User: How does this starting minibinder sit on its target, the putative bacterial phospholipid import ATP-binding protein MlaF?

Target: MTVGENVALPLEEHTRLEPSTIRIMTRLKLEMVGLAGCEDLMPAQLSGGMKKRAGLARALAMDPDILLCDEPSAGLDPIVAVGIDHLIRKLQQAFRMTIVVVTHELESVWLIADRIALMHAGRFLFVGSQEEFKASPLPEVRQFLERQPDPNQPEGERYLASLVGER

Starting binder: MSRKKRRLAAARKRIVNLLIAFEFIIKNKKMTEEEIEKLADEMAEEVEKILKEVIEDLDDEEDLEELEELKEKMKKYFKKAIKKALEEQ

Co-folded model of the target and the binder:
Amino acid sequence: MTVGENVALPLEEHTRLEPSTIRIMTRLKLEMVGLAGCEDLMPAQLSGGMKKRAGLARALAMDPDILLCDEPSAGLDPIVAVGIDHLIRKLQQAFRMTIVVVTHELESVWLIADRIALMHAGRFLFVGSQEEFKASPLPEVRQFLERQPDPNQPEGERYLASLVGER
Amino acid sequence: MSRKKRRLAAARKRIVNLLIAFEFIIKNKKMTEEEIEKLADEMAEEVEKILKEVIEDLDDEEDLEELEELKEKMKKYFKKAIKKALEEQ
Repeated sequence: MTVGENVALPLEEHTRLEPSTIRIMTRLKLEMVGLAGCEDLMPAQLSGGMKKRAGLARALAMDPDILLCDEPSAGLDPIVAVGIDHLIRKLQQAFRMTIVVVTHELESVWLIADRIALMHAGRFLFVGSQEEFKASPLPEVRQFLERQPDPNQPEGERYLASLVGER
Repeated sequence: MSRKKRRLAAARKRIVNLLIAFEFIIKNKKMTEEEIEKLADEMAEEVEKILKEVIEDLDDEEDLEELEELKEKMKKYFKKAIKKALEEQ
């Protein structure tokens, strides 16, 4: 399934739009994420950064009020990651949607998050602004920021949910 | 809310989001004036198709006037967005 077909699929499954209308909407969503002209490429032909951008385009296909992004810039070199983080910020500003980013990458959080939630084992350990997060005396926050293991807790995956675009 | 009203509201939202996408693209990508006008023409055509689907279902002369008003607002919006994008170059 091509990149264009992947982005079009939600529209084909959930709307009655004509095929020509779906094609232009698909093209526009890909252009919005910087993948102009990539409709006919196969996913295997994409770089990691292009794959992340294509996923954003698919998530935007139905014009959501809330966009959920799971590690949208993880595993990419810093320049590519920053580009995706800036794209997320620009999309929020243009469409005024709520964007929730789940990530463990602090550099991305500093670039995009208006509010931060530190989560572990299905529980919120902290919720607040970036400034409150950096200044928090909570041991769980300190450990995460300093990236030191806590000998009294097993190492487990911890992640941040960040909210972009407060009302 | 009636079935007609829900379909018109959905069409309106879709059209508004297309216009926002257009503005986003031309602000964030270097495009020639010719490329921008071609994109605007393509989008205007698809907006008309969206509206025709709703109007066919409504079968009401009042809604045809609403269609023309929306088309004129759309043209004004495109012209304003194009002008702003060219000024920011």

Expert: It lays two helices against MlaF. On the first, Ile20, Ala21, Phe24 and Ile25 cover a hydrophobic patch including target Leu28, Met32, Leu91 and Phe95. On the second, Glu42 pairs with target Arg27, and Glu46 hydrogen-bonds to target Thr21. All structures and binding effects here are computed, with no experimental test.

User: What does mutating asparagine 17 to glutamine do?

Expert: Predicted binding is weaker. Asn17, on the first helix, rests against target Asp63. The longer amide yields no reliable pose, leaving the cause unclear.

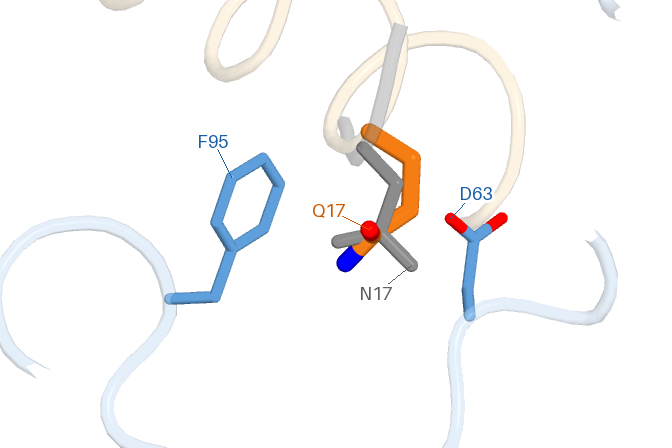
Asparagine 17 to glutamine near target Asp63 and Phe95, with the old side chain gray, the new orange and target residues blue. Each close-up shows one of several predicted models, with close polar atoms joined by dashes; only those that persist from model to model count as bonds in the text.

User: And lysine 29 to phenylalanine?

Expert: This design is a better predicted binder and becomes the baseline. The loop lysine only grazes target Ala36, whereas the ring lies against target Met32, Val33 and Gly34. It probably extends the hydrophobic interface, although binder Arg14 and Ile20 lose some packing.

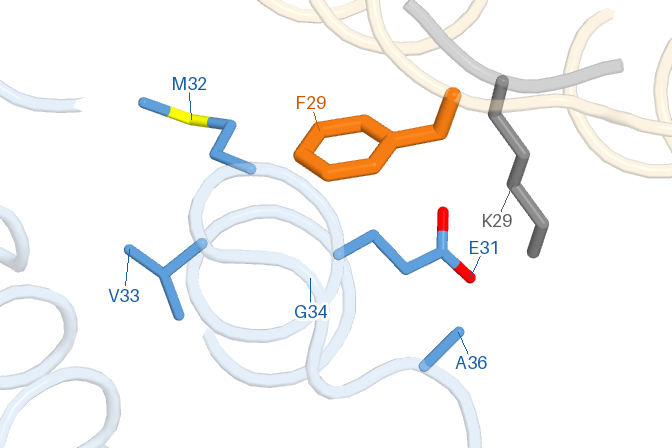
Lysine 29 to phenylalanine beside target Met32, Val33 and Gly34.

User: What about leucine 39 to isoleucine, glutamate 42 to aspartate and glutamate 46 to serine?

Expert: The design is far inferior by the score, with no dependable pose. Shortening these second-helix glutamates may compromise their reach to target Arg27 and Thr21, but no mutation can be blamed individually.

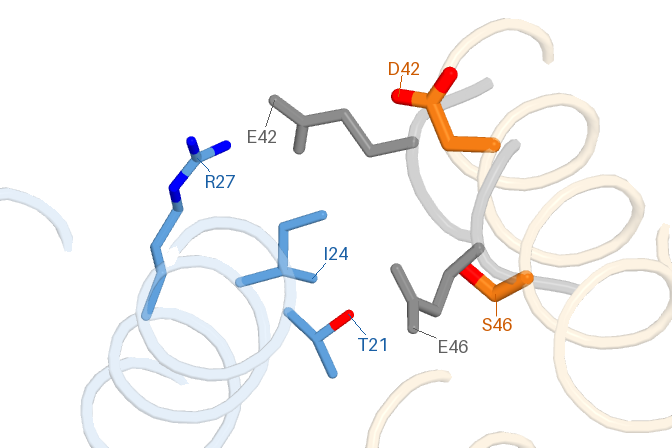
Glutamate 46 to serine and glutamate 42 to aspartate, overlaid on the earlier pose near target Thr21, Ile24 and Arg27.

User: Suppose we change arginine 14 to tyrosine, glutamate 46 to arginine and lysine 49 to glutamate?

Expert: Predicted binding is much weaker, and the placement is uncertain. In the baseline, Arg14 skims the target, while Glu46 and Lys49 hydrogen-bond to target Thr21 and Ser20. Reversing both charges might disrupt that region.

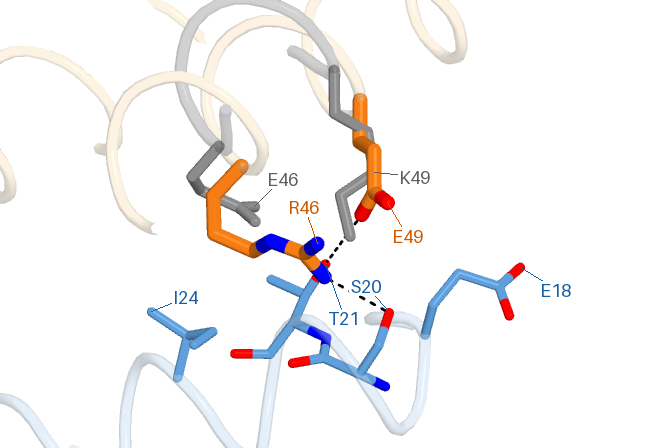
Glutamate 46 to arginine and lysine 49 to glutamate near target Glu18, Ser20, Thr21 and Ile24.

User: How about leucine 39 to lysine, glutamate 46 to valine and tyrosine 77 to lysine?

Expert: This is superior by the score and becomes the baseline. Lys39 replaces a glancing contact with a salt bridge to target Glu31. Val46 gives up the hydrogen bond but nestles against target Thr21, Ile24 and Met25, a surface that seems suited to a nonpolar side chain. Position 77, on the third helix, has no lasting target contact either way. Elsewhere, binder Lys13 and Asn17 gain hydrogen bonds to target Asp63. The credit cannot be divided among the mutations.

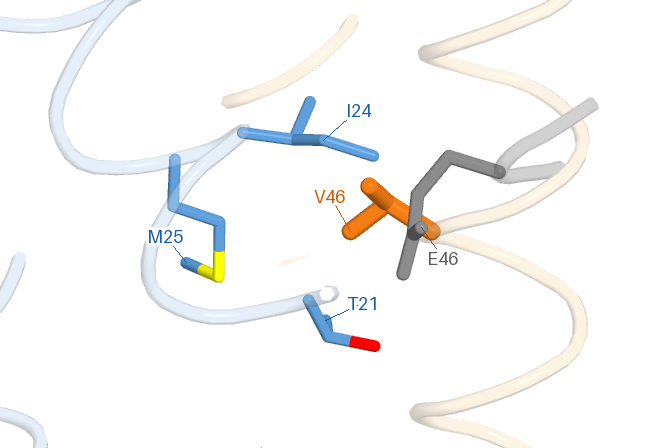
Glutamate 46 to valine against target Thr21, Ile24 and Met25.

User: What follows from isoleucine 26 to threonine, glutamate 37 to lysine and aspartate 57 to glutamate?

Expert: Predicted binding is stronger, so all three join the baseline. Positions 26 and 37 make no persistent target contact, and either acid at second-helix position 57 pairs with target Arg16. Glutamate's reach may help, but the contacts do not explain the gain.

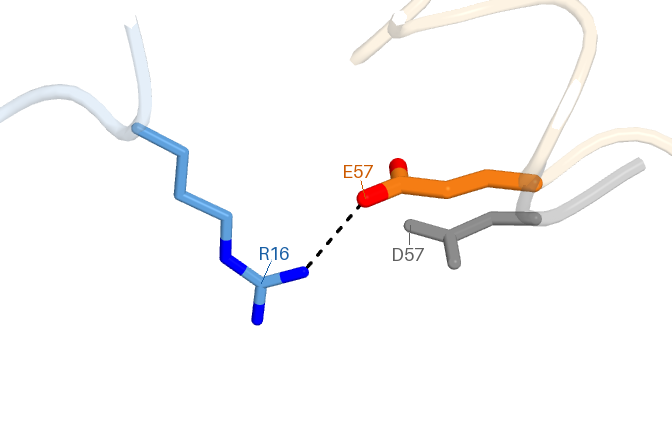
Aspartate 57 to glutamate beside target Arg16.

User: And arginine 7 to glutamine, asparagine 17 to histidine and methionine 43 to isoleucine?

Expert: The design is about level by the score, so the baseline stays. Gln7 removes a positive charge near target Arg16, while His17 keeps the packing on target Asp63 and Phe95 but loses the hydrogen bond. Ile43 touches target Leu28 as methionine does. Small gains and losses may cancel.

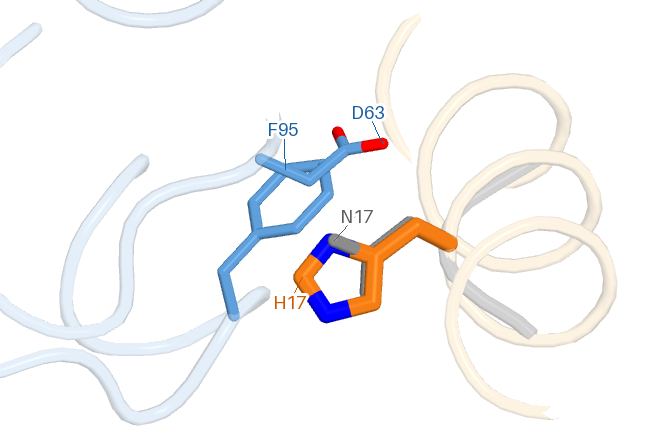
Asparagine 17 to histidine near target Asp63 and Phe95.

User: What about arginine 14 to tyrosine, alanine 21 to leucine and glutamate 53 to glutamine?

Expert: It is a poorer predicted binder. Position 14 shifts from target Met25 to Leu17, and Gln53 trades packing on target Arg16 for a hydrogen bond to its backbone. Leu21 adds target Phe95 to alanine's contacts with Leu28 and Met32. However, binder Asn17, Ile25 and Val46 lose some packing, so the added bulk may unsettle the fit.

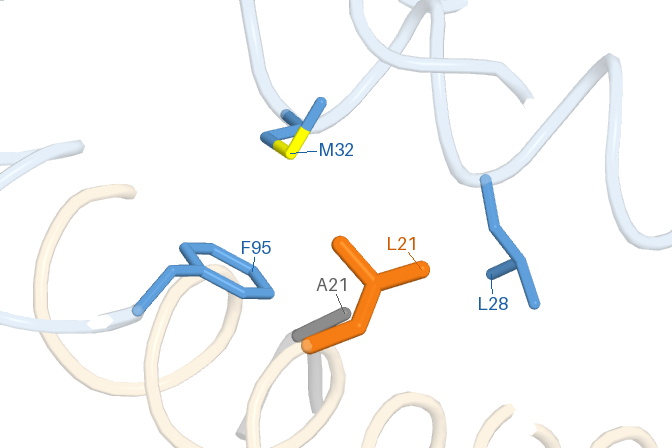
Alanine 21 to leucine among target Leu28, Met32 and Phe95.

User: How do arginine 3 to methionine, lysine 39 to glutamate and glutamate 42 to aspartate fare?

Expert: Predicted binding is essentially unchanged, and the baseline stands. Met3 removes a like charge near target Arg16. Glu39 switches its salt bridge from target Glu31 to Arg27, though it now sits near Glu31's negative charge. Asp42 still pairs with Arg27 and also touches target Ile24. Position 39 apparently can find a partner with either charge.

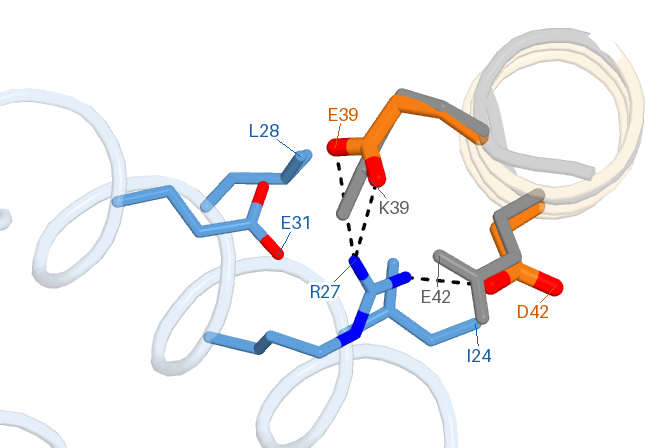
Lysine 39 to glutamate and glutamate 42 to aspartate near target Ile24, Arg27 and Glu31.

User: What does asparagine 17 to glutamine do on this baseline?

Expert: It is a comparable predicted binder and is not adopted. Gln17 still touches target Asp63 but loses the hydrogen bond and the contact with target Phe95. Binder Ala21 and Phe24 pick up Phe95, perhaps compensating. Since this mutation sets back the starting design, its effect seems to depend on the surrounding interface.

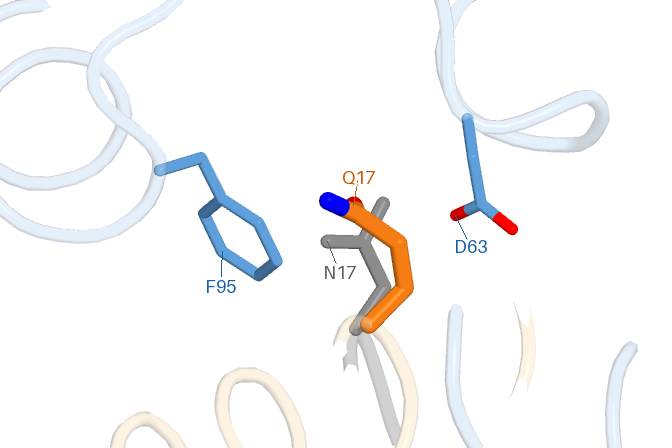
Asparagine 17 to glutamine beside target Asp63 and Phe95.

User: And arginine 7 to histidine, methionine 43 to arginine and isoleucine 50 to tyrosine?

Expert: Predicted binding is far weaker. His7 has no steady target contact, and Tyr50 leans on target Leu17, which isoleucine only brushes. Arg43 still meets target Leu28, but a charge plausibly suits that hydrophobic spot less than methionine or isoleucine. Binder Ile25 and Val46 also lose some packing, and Lys49 loses its salt bridge to target Glu18.

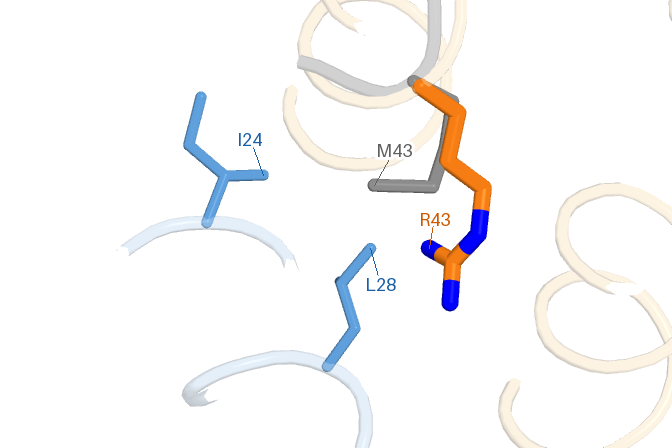
Methionine 43 to arginine near target Ile24 and Leu28.

User: What about leucine 18 to lysine alone?

Expert: The design is inferior by the score. Leu18, on the first helix, hardly reaches target Leu28. Lysine lies against target Met25 and Leu28 and forms a salt bridge with Asp63, but also approaches target Lys29. Repulsion and partial burial of its charge may outweigh the new contacts.

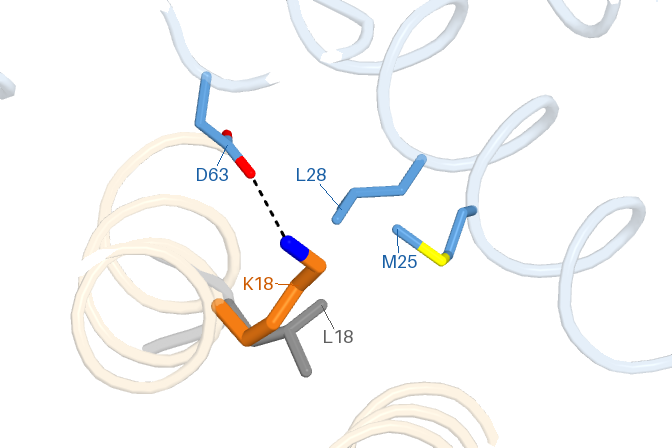
Leucine 18 to lysine near target Met25, Leu28 and Asp63.

User: Suppose we change isoleucine 20 to phenylalanine, alanine 21 to proline and phenylalanine 29 to methionine?

Expert: This is a much poorer predicted binder, without a trustworthy pose. All three original residues cover the hydrophobic patch, with Ile20 on target Ala94 and Phe95. Proline could distort the first helix, though the other mutations may contribute.

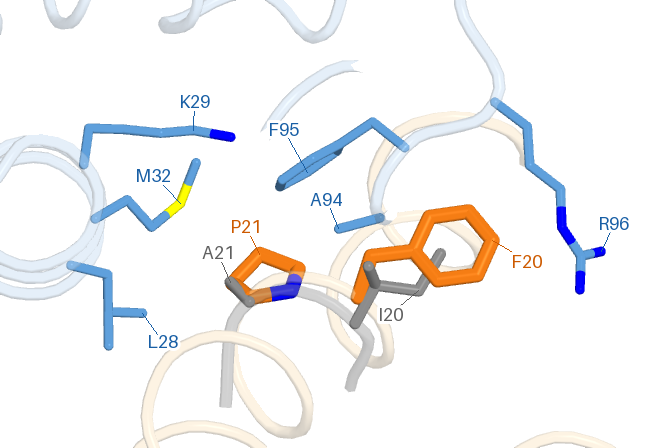
Alanine 21 to proline and isoleucine 20 to phenylalanine near target Leu28, Met32, Ala94 and Phe95.

User: And arginine 3 to glutamate, phenylalanine 24 to aspartate and asparagine 28 to tryptophan?

Expert: By the score, it is far inferior. Phe24 nestles among target Met32, Leu87, Lys90, Leu91 and Ala94. Aspartate keeps Met32 and forms a salt bridge with Lys90 but abandons the rest, which is the likeliest cause. Glu3 and Trp28 find no stable partner, whereas Asn28 grazes target Lys90.

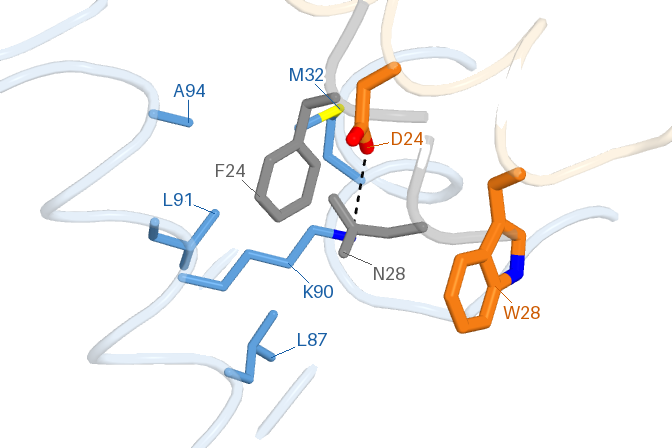
Phenylalanine 24 to aspartate and asparagine 28 to tryptophan near target Met32, Leu87, Lys90 and Leu91.

User: How about asparagine 17 to tyrosine, isoleucine 25 to threonine and glutamate 53 to alanine?

Expert: Predicted binding is much weaker, and no convincing pose emerges. Tyrosine may crowd target Asp63, threonine offers less hydrophobic surface to target Leu28 and Met32, and alanine may fall short of target Arg16. These possibilities cannot be separated.

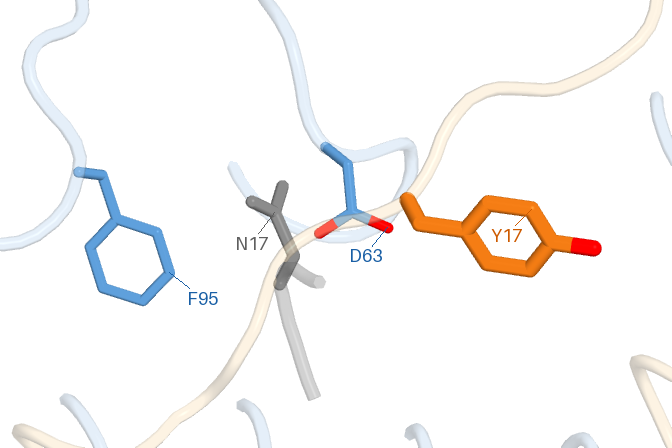
Asparagine 17 to tyrosine, overlaid on the earlier pose near target Asp63 and Phe95.

User: Which design is best overall, and what does this target want?

Expert: The best is the baseline carrying Thr26, Phe29, Lys37, Lys39, Val46, Glu57 and Lys77. It is a far better predicted binder than the start, with a confidently modeled interface.

Final binder: MSRKKRRLAAARKRIVNLLIAFEFITKNFKMTEEEIKKKADEMAEVVEKILKEVIEELDDEEDLEELEELKEKMKKKFKKAIKKALEEQ

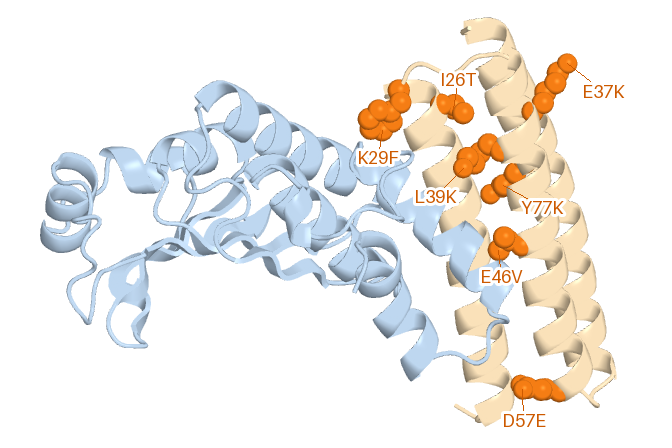
The whole final complex, with the target pale blue, the binder pale orange and side chains that differ from the start as orange spheres.

The predictions favor a hydrophobic center: binder Ile20, a small Ala21, an aromatic Phe24 and Ile25 over the patch around target Leu28, Met32 and Phe95, extended by Phe29. Only that last ring's benefit is shown by a lone mutation. On the second helix, they favor methionine or isoleucine at 43 and valine at 46.

Around the rim, they favor complementary polar groups: binder Lys13 for target Asp65, Asn17 for Asp63, Lys39 for Glu31, an acid at 42 for Arg27, Lys49 for Glu18 and Glu57 for Arg16. They argue against lysine at binder position 18 and, more tentatively because those mutations come in groups, against charge at 24 or 43, proline or extra bulk at 21, and a polar residue at 25.